# A nanobody against a bacterial endonuclease/exonuclease/phosphatase domain

The binder covers a patch of helix and loop where charged side chains surround a few nonpolar ones. This surface belongs to a bacterial endonuclease/exonuclease/phosphatase domain-containing protein, and the binder is a nanobody (VHH) of 112 residues. All structures and outcomes here come from computation, not measurement.

Target sequence: MKLLTLNTHSLIIPEHEAKREIFVDFIAKEQPEVFALQEVNQTASAPLLGEVPAGYYPCPGNNVPLKADNHAAAVAKMLAQRGIHYDWSWLPAKIGYDIYDEGAAVFSRTPITAAENLLLSKSDDYSCWKTRRTLGICAGDVWYYTVHLGWWKDEVEPFAPQWETLSRAAGAKKTAFLLGDFNSEADVRGEGYDLVLRSGWQDTYRLAQERDEGYTVVQAIDGWRDAPDAEAKKRIDQIWCSKAVPVKSSRVVFNGLREPQVSDHAGVLIEL

Starting nanobody: EVQLVESGGGLVQAGGSLRLSCVASGITLDGSLLAWYRQPPGNERDWVATIYKSFIQYADSVKGRFTVSRDNAKNTLYLQMNSLEPEDTATYYCWDIKNRIWGQGTLVTVSS

Predicted structure:
């Protein structure tokens, strides 16, 4: 069983359509059971999507209609054109870069039977770029959350309260996976990574029998370009489980080693 | 019918150079999303380079030594390989990502 996460930085990155094709080709080859995407955008002013790709599961409380250029819908459609079915859901949290509905998505080969909309930030203002929500889906009695958390030291929307809200909701499930961009460096002590670990969650990278160096950001990205450590290697994209499970491998994907870069983040692929 | 045909492989000494060609028919390479892959003896195919218009990426193992280019008038994709090492020994394939079409491959052998 394979799980994948990627912060896509979709529609914003140069040549995003070609990079989406590379991503879909990889998914078609590897066919992870579940994959989670962050920064899944659509143009807010775009026309409505005509035909919604099969397997769409509306998230409760999502009142934003799908637009013609929705990145998750494009991925679902492209997989379907290859004869590959995924159930999928998409949840926006805010306006990104003044023009996008910025959201997150979860795709599952197993049918989605429930979905959850969690407000993680103090702000529920859709026009506030620090507003954050997480989407969770239930498939095969397991919950999977696409995660995009705030920074540890953010004065307005710090990591810790957002984590507490997520951990409480996801921790109430029998089994949950958290897949995404934690914005917390795994090698930094006493910050977000350690808080997640002390909360009883299990880092699938650490559980893996075989693993690489794990770095998902190796150069400056938007929002970090002027930080003192902007060029440092970072493992901020992570997959966590609510309990210890056997993990065969953890590999960074789309980092220029075995797959082209398709975002300003690399992705994580685990095999259980 | 779309077809990709590789050529230009052969035996070369370490430190040498080769240029591979991939001639397309049935598609126009301009605007196509194309890649070079290589398969070392007894191993899986490894990604080498990707090209789409002016967008080009190289695998870290070949960056600075290999250059991909396209001649639209000849409908041909090229791979210029410099500073060849024995580890570059493989069958080299071109790949049309969208149409999911492989060429037949061309063998490159780098001797020490």

Numbering runs sequentially along each chain and follows no antibody scheme. On the target, one helical stretch presents Ala18, Lys19, Glu21, Ile22 and Asp25, with Glu15 in the loop just before it. Arg82 lies in another helix, and a loop from Gly256 to Gln261 completes the patch.

The nanobody meets the first stretch with Leu33 in CDR1, Tyr52 and Phe55 in CDR2, and Ile97 and Lys98 in CDR3, while its Arg100 lies beside the target's Arg82. Framework residues Trp47 and Asp60, together with Gln57 in CDR2, engage the Gly256 loop. Each trial makes substitutions in the baseline, the best design so far, and is compared with it.

## Trial 1: A59D

Relative to the baseline, A59D is predicted to strongly disfavor complex formation. The binder's Ala59, in CDR2, only grazes the target's Gly256 and Leu257, and with aspartate there the complex has no reliable model. A carboxylate may be costly to shield from water beside a leucine, or this corner may have little room for anything beyond a methyl group. Ala59 stays.

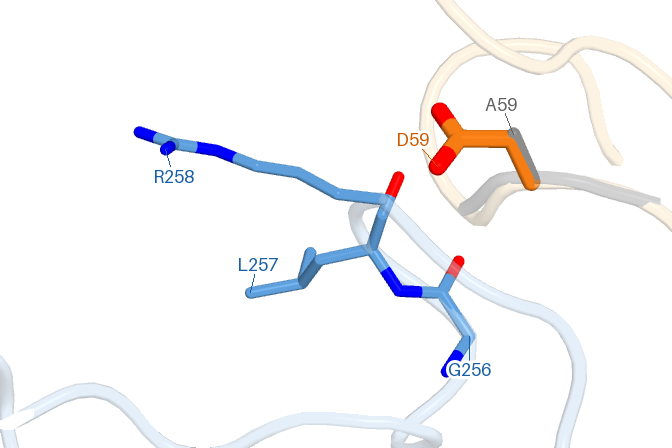
A59D overlaid on the baseline pose near the target's Gly256, Leu257 and Arg258, with the old side chain gray, the new one orange and target residues blue. Only one of the repeated predictions is pictured each time, with dashes for its possible hydrogen bonds; a bond that most other predictions lack is treated as absent in the text.

## Trial 2: L33I and Q57E

Together, L33I and Q57E greatly weaken the predicted association. The binder's Leu33 rests against the target's Ala18, Glu21 and Ile22, while its Gln57 lies along Pro260 and Gln261 and hydrogen bonds to the Gln261 backbone. The variant's placement is too uncertain to give new contacts. Isoleucine branches closer to the backbone than leucine, and glutamate trades a hydrogen-bond donor for a negative charge. Either could be responsible, and neither is kept.

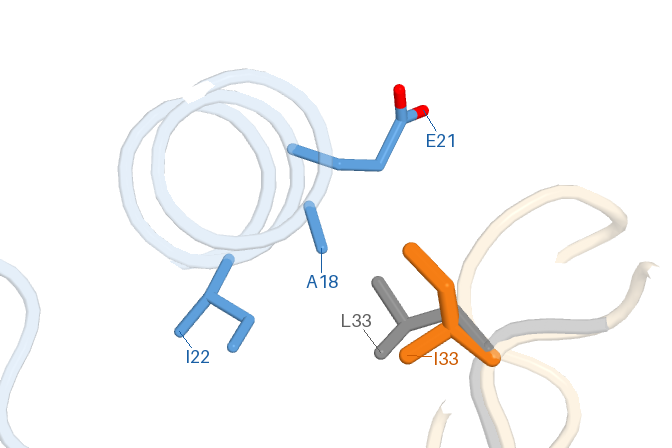
L33I overlaid on the baseline pose beside the target's Ala18, Glu21 and Ile22.

## Trial 3: T50I and F55M

T50I with F55M makes the nanobody a better predicted binder. In CDR2, Thr50 only brushes the target's Ile22 and Pro260, whereas Ile50 nestles against both. Replacing a hydroxyl with hydrocarbon plausibly suits this nonpolar spot between helix and loop. The binder's Met55 lies against the target's Glu15 and Lys19, as Phe55 does. The visible change is at position 50, but the two substitutions are not tested apart. Both enter the baseline.

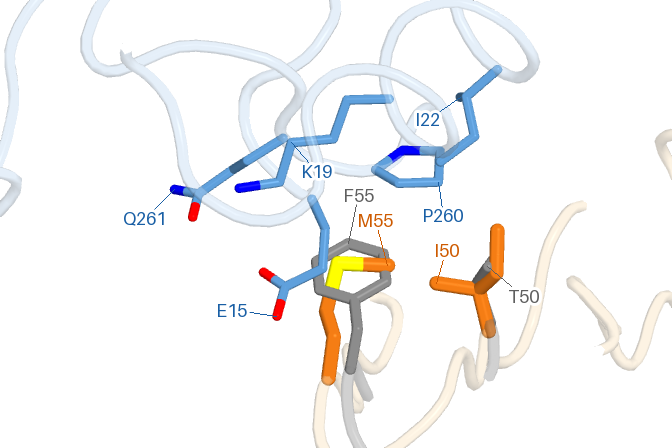
T50I and F55M with the target's Glu15, Lys19, Ile22, Pro260 and Gln261.

## Trial 4: I50M and R100V

In the model, the combination of I50M and R100V appears highly unfavorable to binding. It alters both the binder's Ile50, seated against the target's Ile22 and Pro260, and its Arg100, which touches Arg82 despite their like charges. No dependable arrangement emerges. Flexible methionine may fill the nonpolar spot less well, or valine may be too short to reach Arg82. The baseline is unchanged.

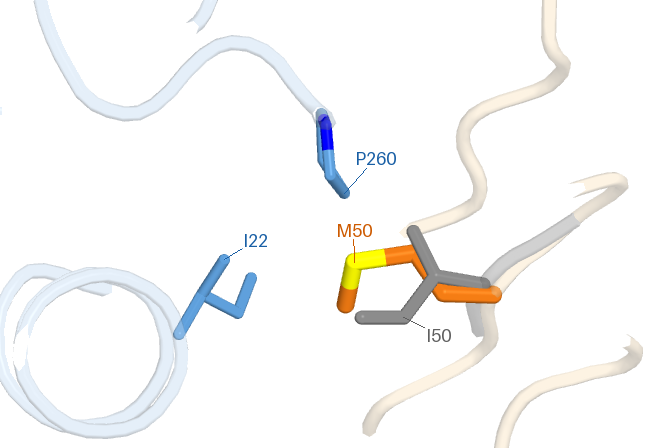
I50M beside the target's Ile22 and Pro260.

## Trial 5: Y52W

With Y52W, the binder's computed hold on the target is much looser. In the current baseline, CDR2's Tyr52 lies against the target's Glu15 and Ala18, and tryptophan touches the same residues. The contacts therefore do not explain the loss, although the larger ring may fit awkwardly. Tyr52 stays.

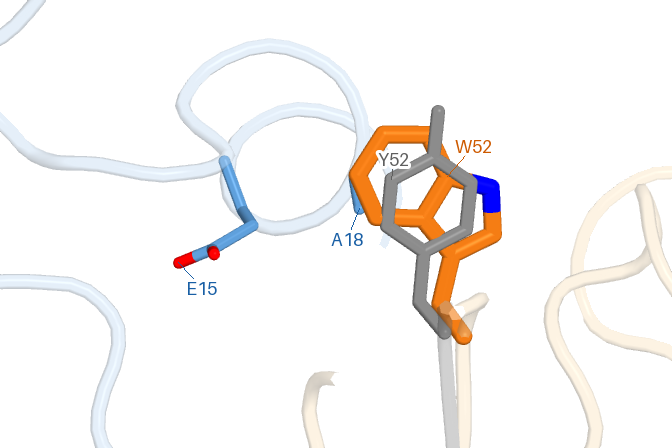
Y52W beside the target's Glu15 and Ala18.

## Trial 6: Y52D

Y52D is expected to disfavor complex formation by a wide margin, and the variant cannot be placed with confidence. Aspartate removes the binder's ring from the target's Ala18 and brings a negative charge toward Glu15. Lost packing and repulsion are both reasonable explanations. The substitution is dropped.

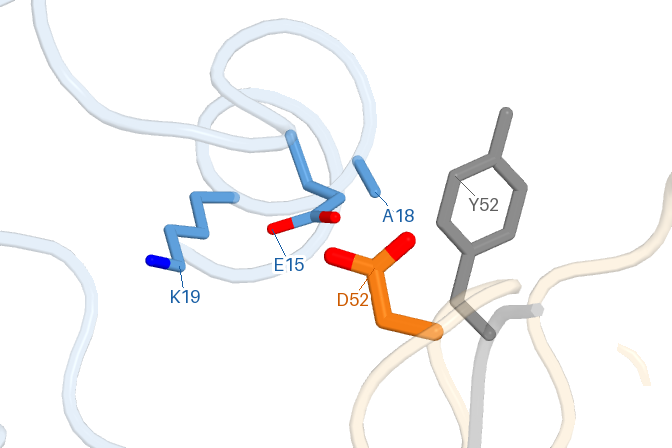
Y52D overlaid on the baseline pose near the target's Glu15, Ala18 and Lys19.

## Trial 7: R100D

R100D sharply weakens the modelled association. The binder's Arg100, in CDR3, sits close to the target's Arg82, so reversing its charge might seem to offer a salt bridge. Yet no trustworthy pose results. Aspartate may be too short to preserve the contact, and the target's acidic Asp25 is also nearby. Arg100 stays.

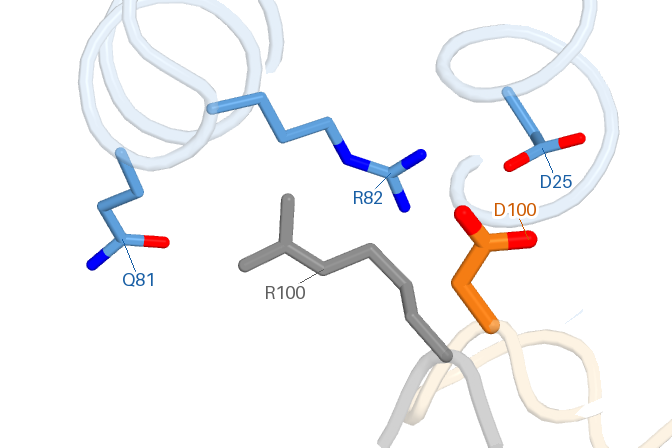
R100D near the target's Asp25, Gln81 and Arg82.

## Trial 8: R100Y

R100Y makes the nanobody a far poorer binder in the prediction. Its Tyr100 keeps contact with the target's Arg82, adds a hydrogen bond to it and removes the pairing of like charges. These apparent gains leave the result unexplained, and show that a new hydrogen bond need not improve an interface. The baseline stands.

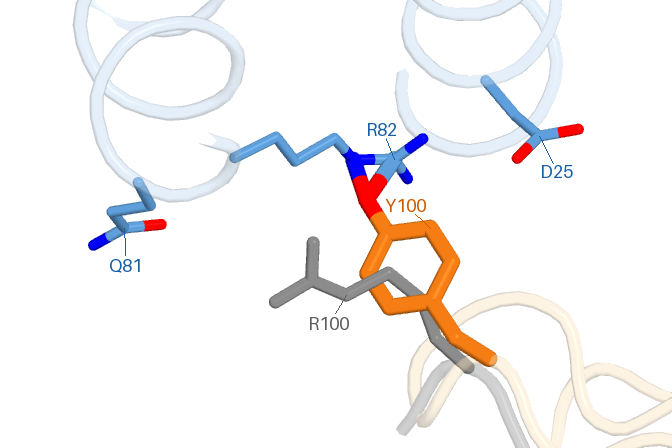
R100Y near the target's Asp25, Gln81 and Arg82.

## Trial 9: L33Y and Y58W

The calculation suggests that L33Y with Y58W is very unfavorable to binding. Both enlarge a binder side chain: Leu33 already fits against the target's Ala18, Glu21 and Ile22, while Tyr58 in CDR2 just skims Gly256. The variant has no well-defined position on the target. Crowding at the helix is plausible, but the tryptophan could also be at fault. Neither is kept.

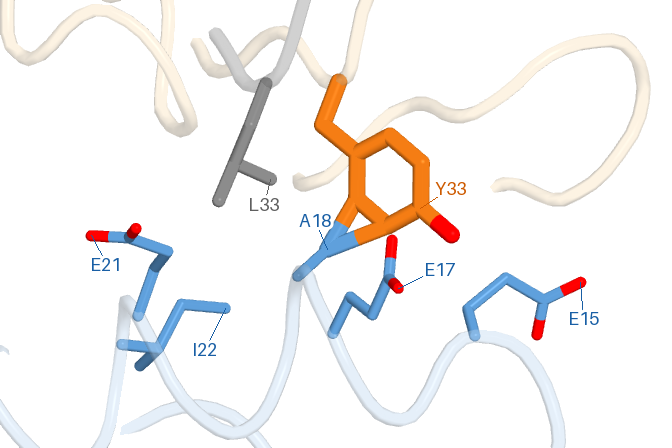
L33Y among the target's Glu15, Glu17, Ala18, Glu21 and Ile22.

## Trial 10: W95Y

W95Y gives the binder a tighter predicted hold. In CDR3, Trp95 makes only marginal contact with the target's Asp25, whereas Tyr95 lies against it and forms a hydrogen bond. A hydroxyl at the tip of a rigid ring is a good donor for a carboxylate, which probably accounts for the gain. Because this substitution is made alone, the improvement can be assigned to it. Tyr95 joins the baseline.

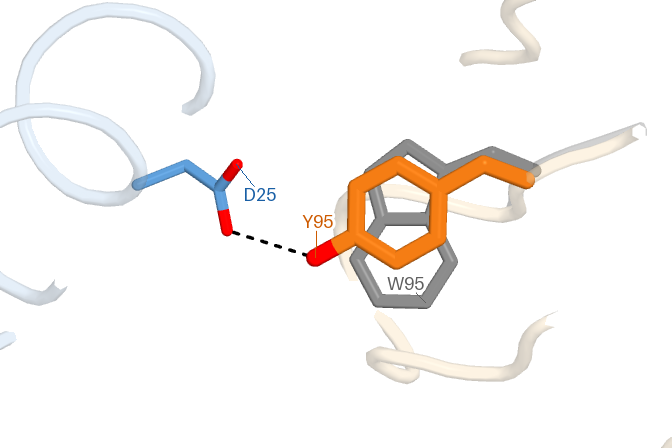
W95Y beside the target's Asp25.

## Trial 11: L33V and K98F

L33V with K98F is predicted to disfavor complex formation markedly. The binder's shorter Val33 still touches the target's Ala18 and Ile22 but no longer reaches Glu21. Its Phe98 contacts Glu21 as Lys98 does, but without a complementary positive charge. Both changes may leave that glutamate less well partnered, though their shares cannot be separated. Leu33 and Lys98 stay.

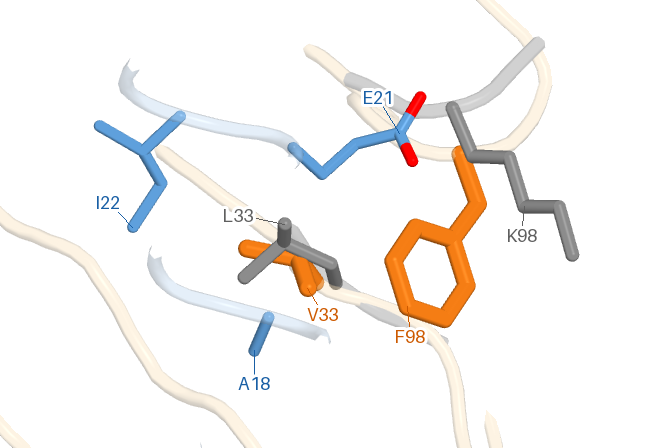
L33V and K98F with the target's Ala18, Glu21 and Ile22.

## Trial 12: A59F and Y95L

A59F and Y95L together weaken the computed association severely. The binder's Phe59 presses on the target's Leu257, which Ala59 only grazes, but Leu95 loses tyrosine's hydrogen bond to Asp25 and finds no stable partner. The nanobody also shifts, so that its Leu33 leaves the target's Ile22 and its Ile97 leaves Asp25. Added bulk at the loop, lost anchoring at the helix, or both may drive this movement. The pair is discarded.

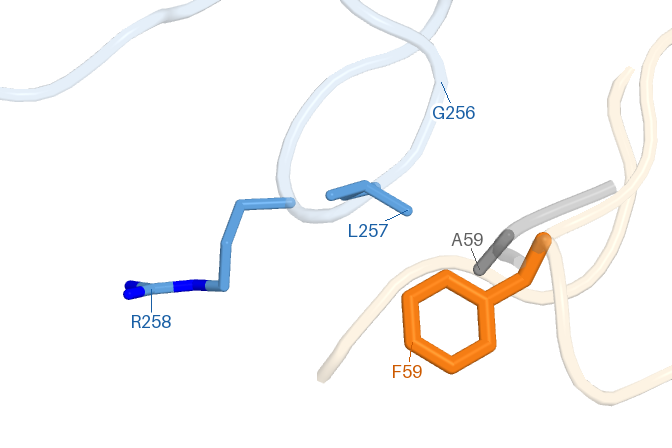
A59F near the target's Gly256, Leu257 and Arg258.

## Trial 13: Y52H and R100Q

Y52H with R100Q yields a better binder, according to the model. The binder's His52 keeps a ring against the target's Ala18 and now hydrogen bonds to Glu15. Its Gln100 preserves contact with Arg82 without a positive charge. Relief of repulsion is unlikely to be the whole explanation, since tyrosine and aspartate also remove that charge and fare poorly. Neither substitution is tested alone, so the credit belongs to the pair, and both enter the baseline.

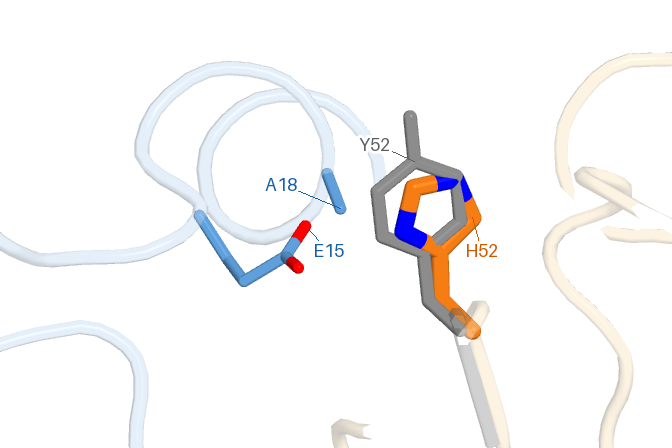
Y52H beside the target's Glu15 and Ala18.

## Trial 14: A59V and Y95T

A59V with Y95T appears strongly unfavorable to predicted binding. The binder's Val59 makes fuller contact with the target's Leu257 than alanine does. Its Thr95 has a hydroxyl, like tyrosine, but is evidently too short to reach Asp25 and makes no consistent target contact. The binder's Gln100 gains a hydrogen bond to Asp25, which does not rescue the variant. As in trial 12, either position could contribute to the loss, and the baseline is retained.

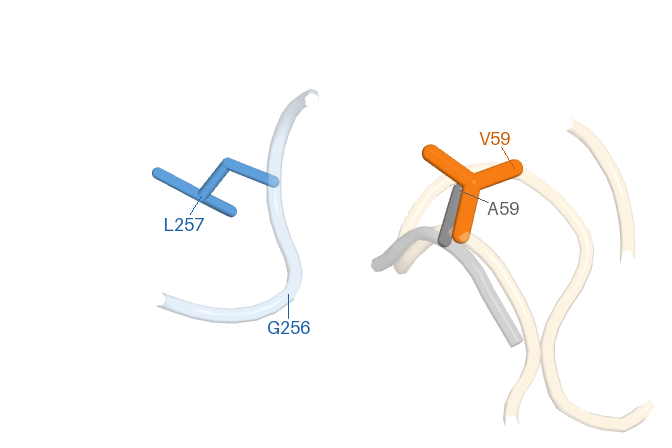
A59V near the target's Gly256 and Leu257.

## The final design

The best design is that of trial 13, which carries T50I, Y52H, F55M, W95Y and R100Q. It is predicted to bind far better than the starting nanobody, with a confidently modelled interface.

Final sequence: EVQLVESGGGLVQAGGSLRLSCVASGITLDGSLLAWYRQPPGNERDWVAIIHKSMIQYADSVKGRFTVSRDNAKNTLYLQMNSLEPEDTATYYCYDIKNQIWGQGTLVTVSS

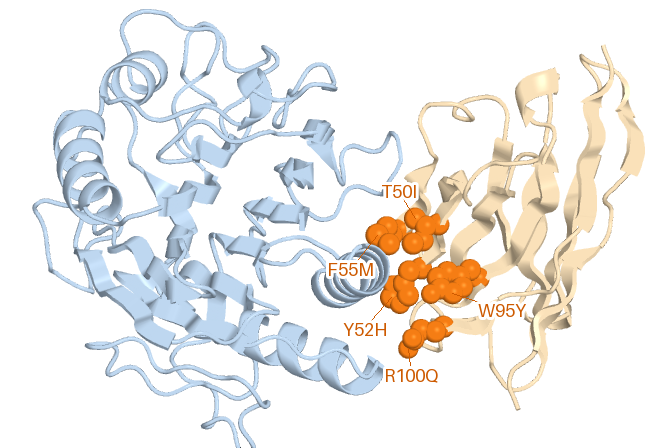
The whole final complex, with the target pale blue, the binder pale orange and side chains that differ from the start as orange spheres.

## What this target wants from a binder

Along the target's helix, the predictions favor well-fitted aliphatic side chains: Leu33 against Ala18, Glu21 and Ile22, and Ile50 between Ile22 and Pro260. Around these, they favor partners for the target's acidic residues. The binder's Tyr95 reaching Asp25 has the clearest support, while its His52 bonds to Glu15 and its Lys98 lies by Glu21. Its Met55 covers the target's Glu15 and Lys19, and its neutral Gln100 and the backbone of Ile97 meet Arg82.

At the target's Gly256 loop, the favored design retains Trp47 as a broad packing surface, Gln57 and Asp60 for hydrogen bonds to the target backbone, and a small alanine at position 59.

The predictions argue against aspartate at binder positions 52, 59 and 100, tryptophan at 52 and tyrosine at 100. They also discourage replacing Leu33, enlarging Ala59 with a nonpolar side chain or shortening Tyr95, although that evidence comes only from paired substitutions.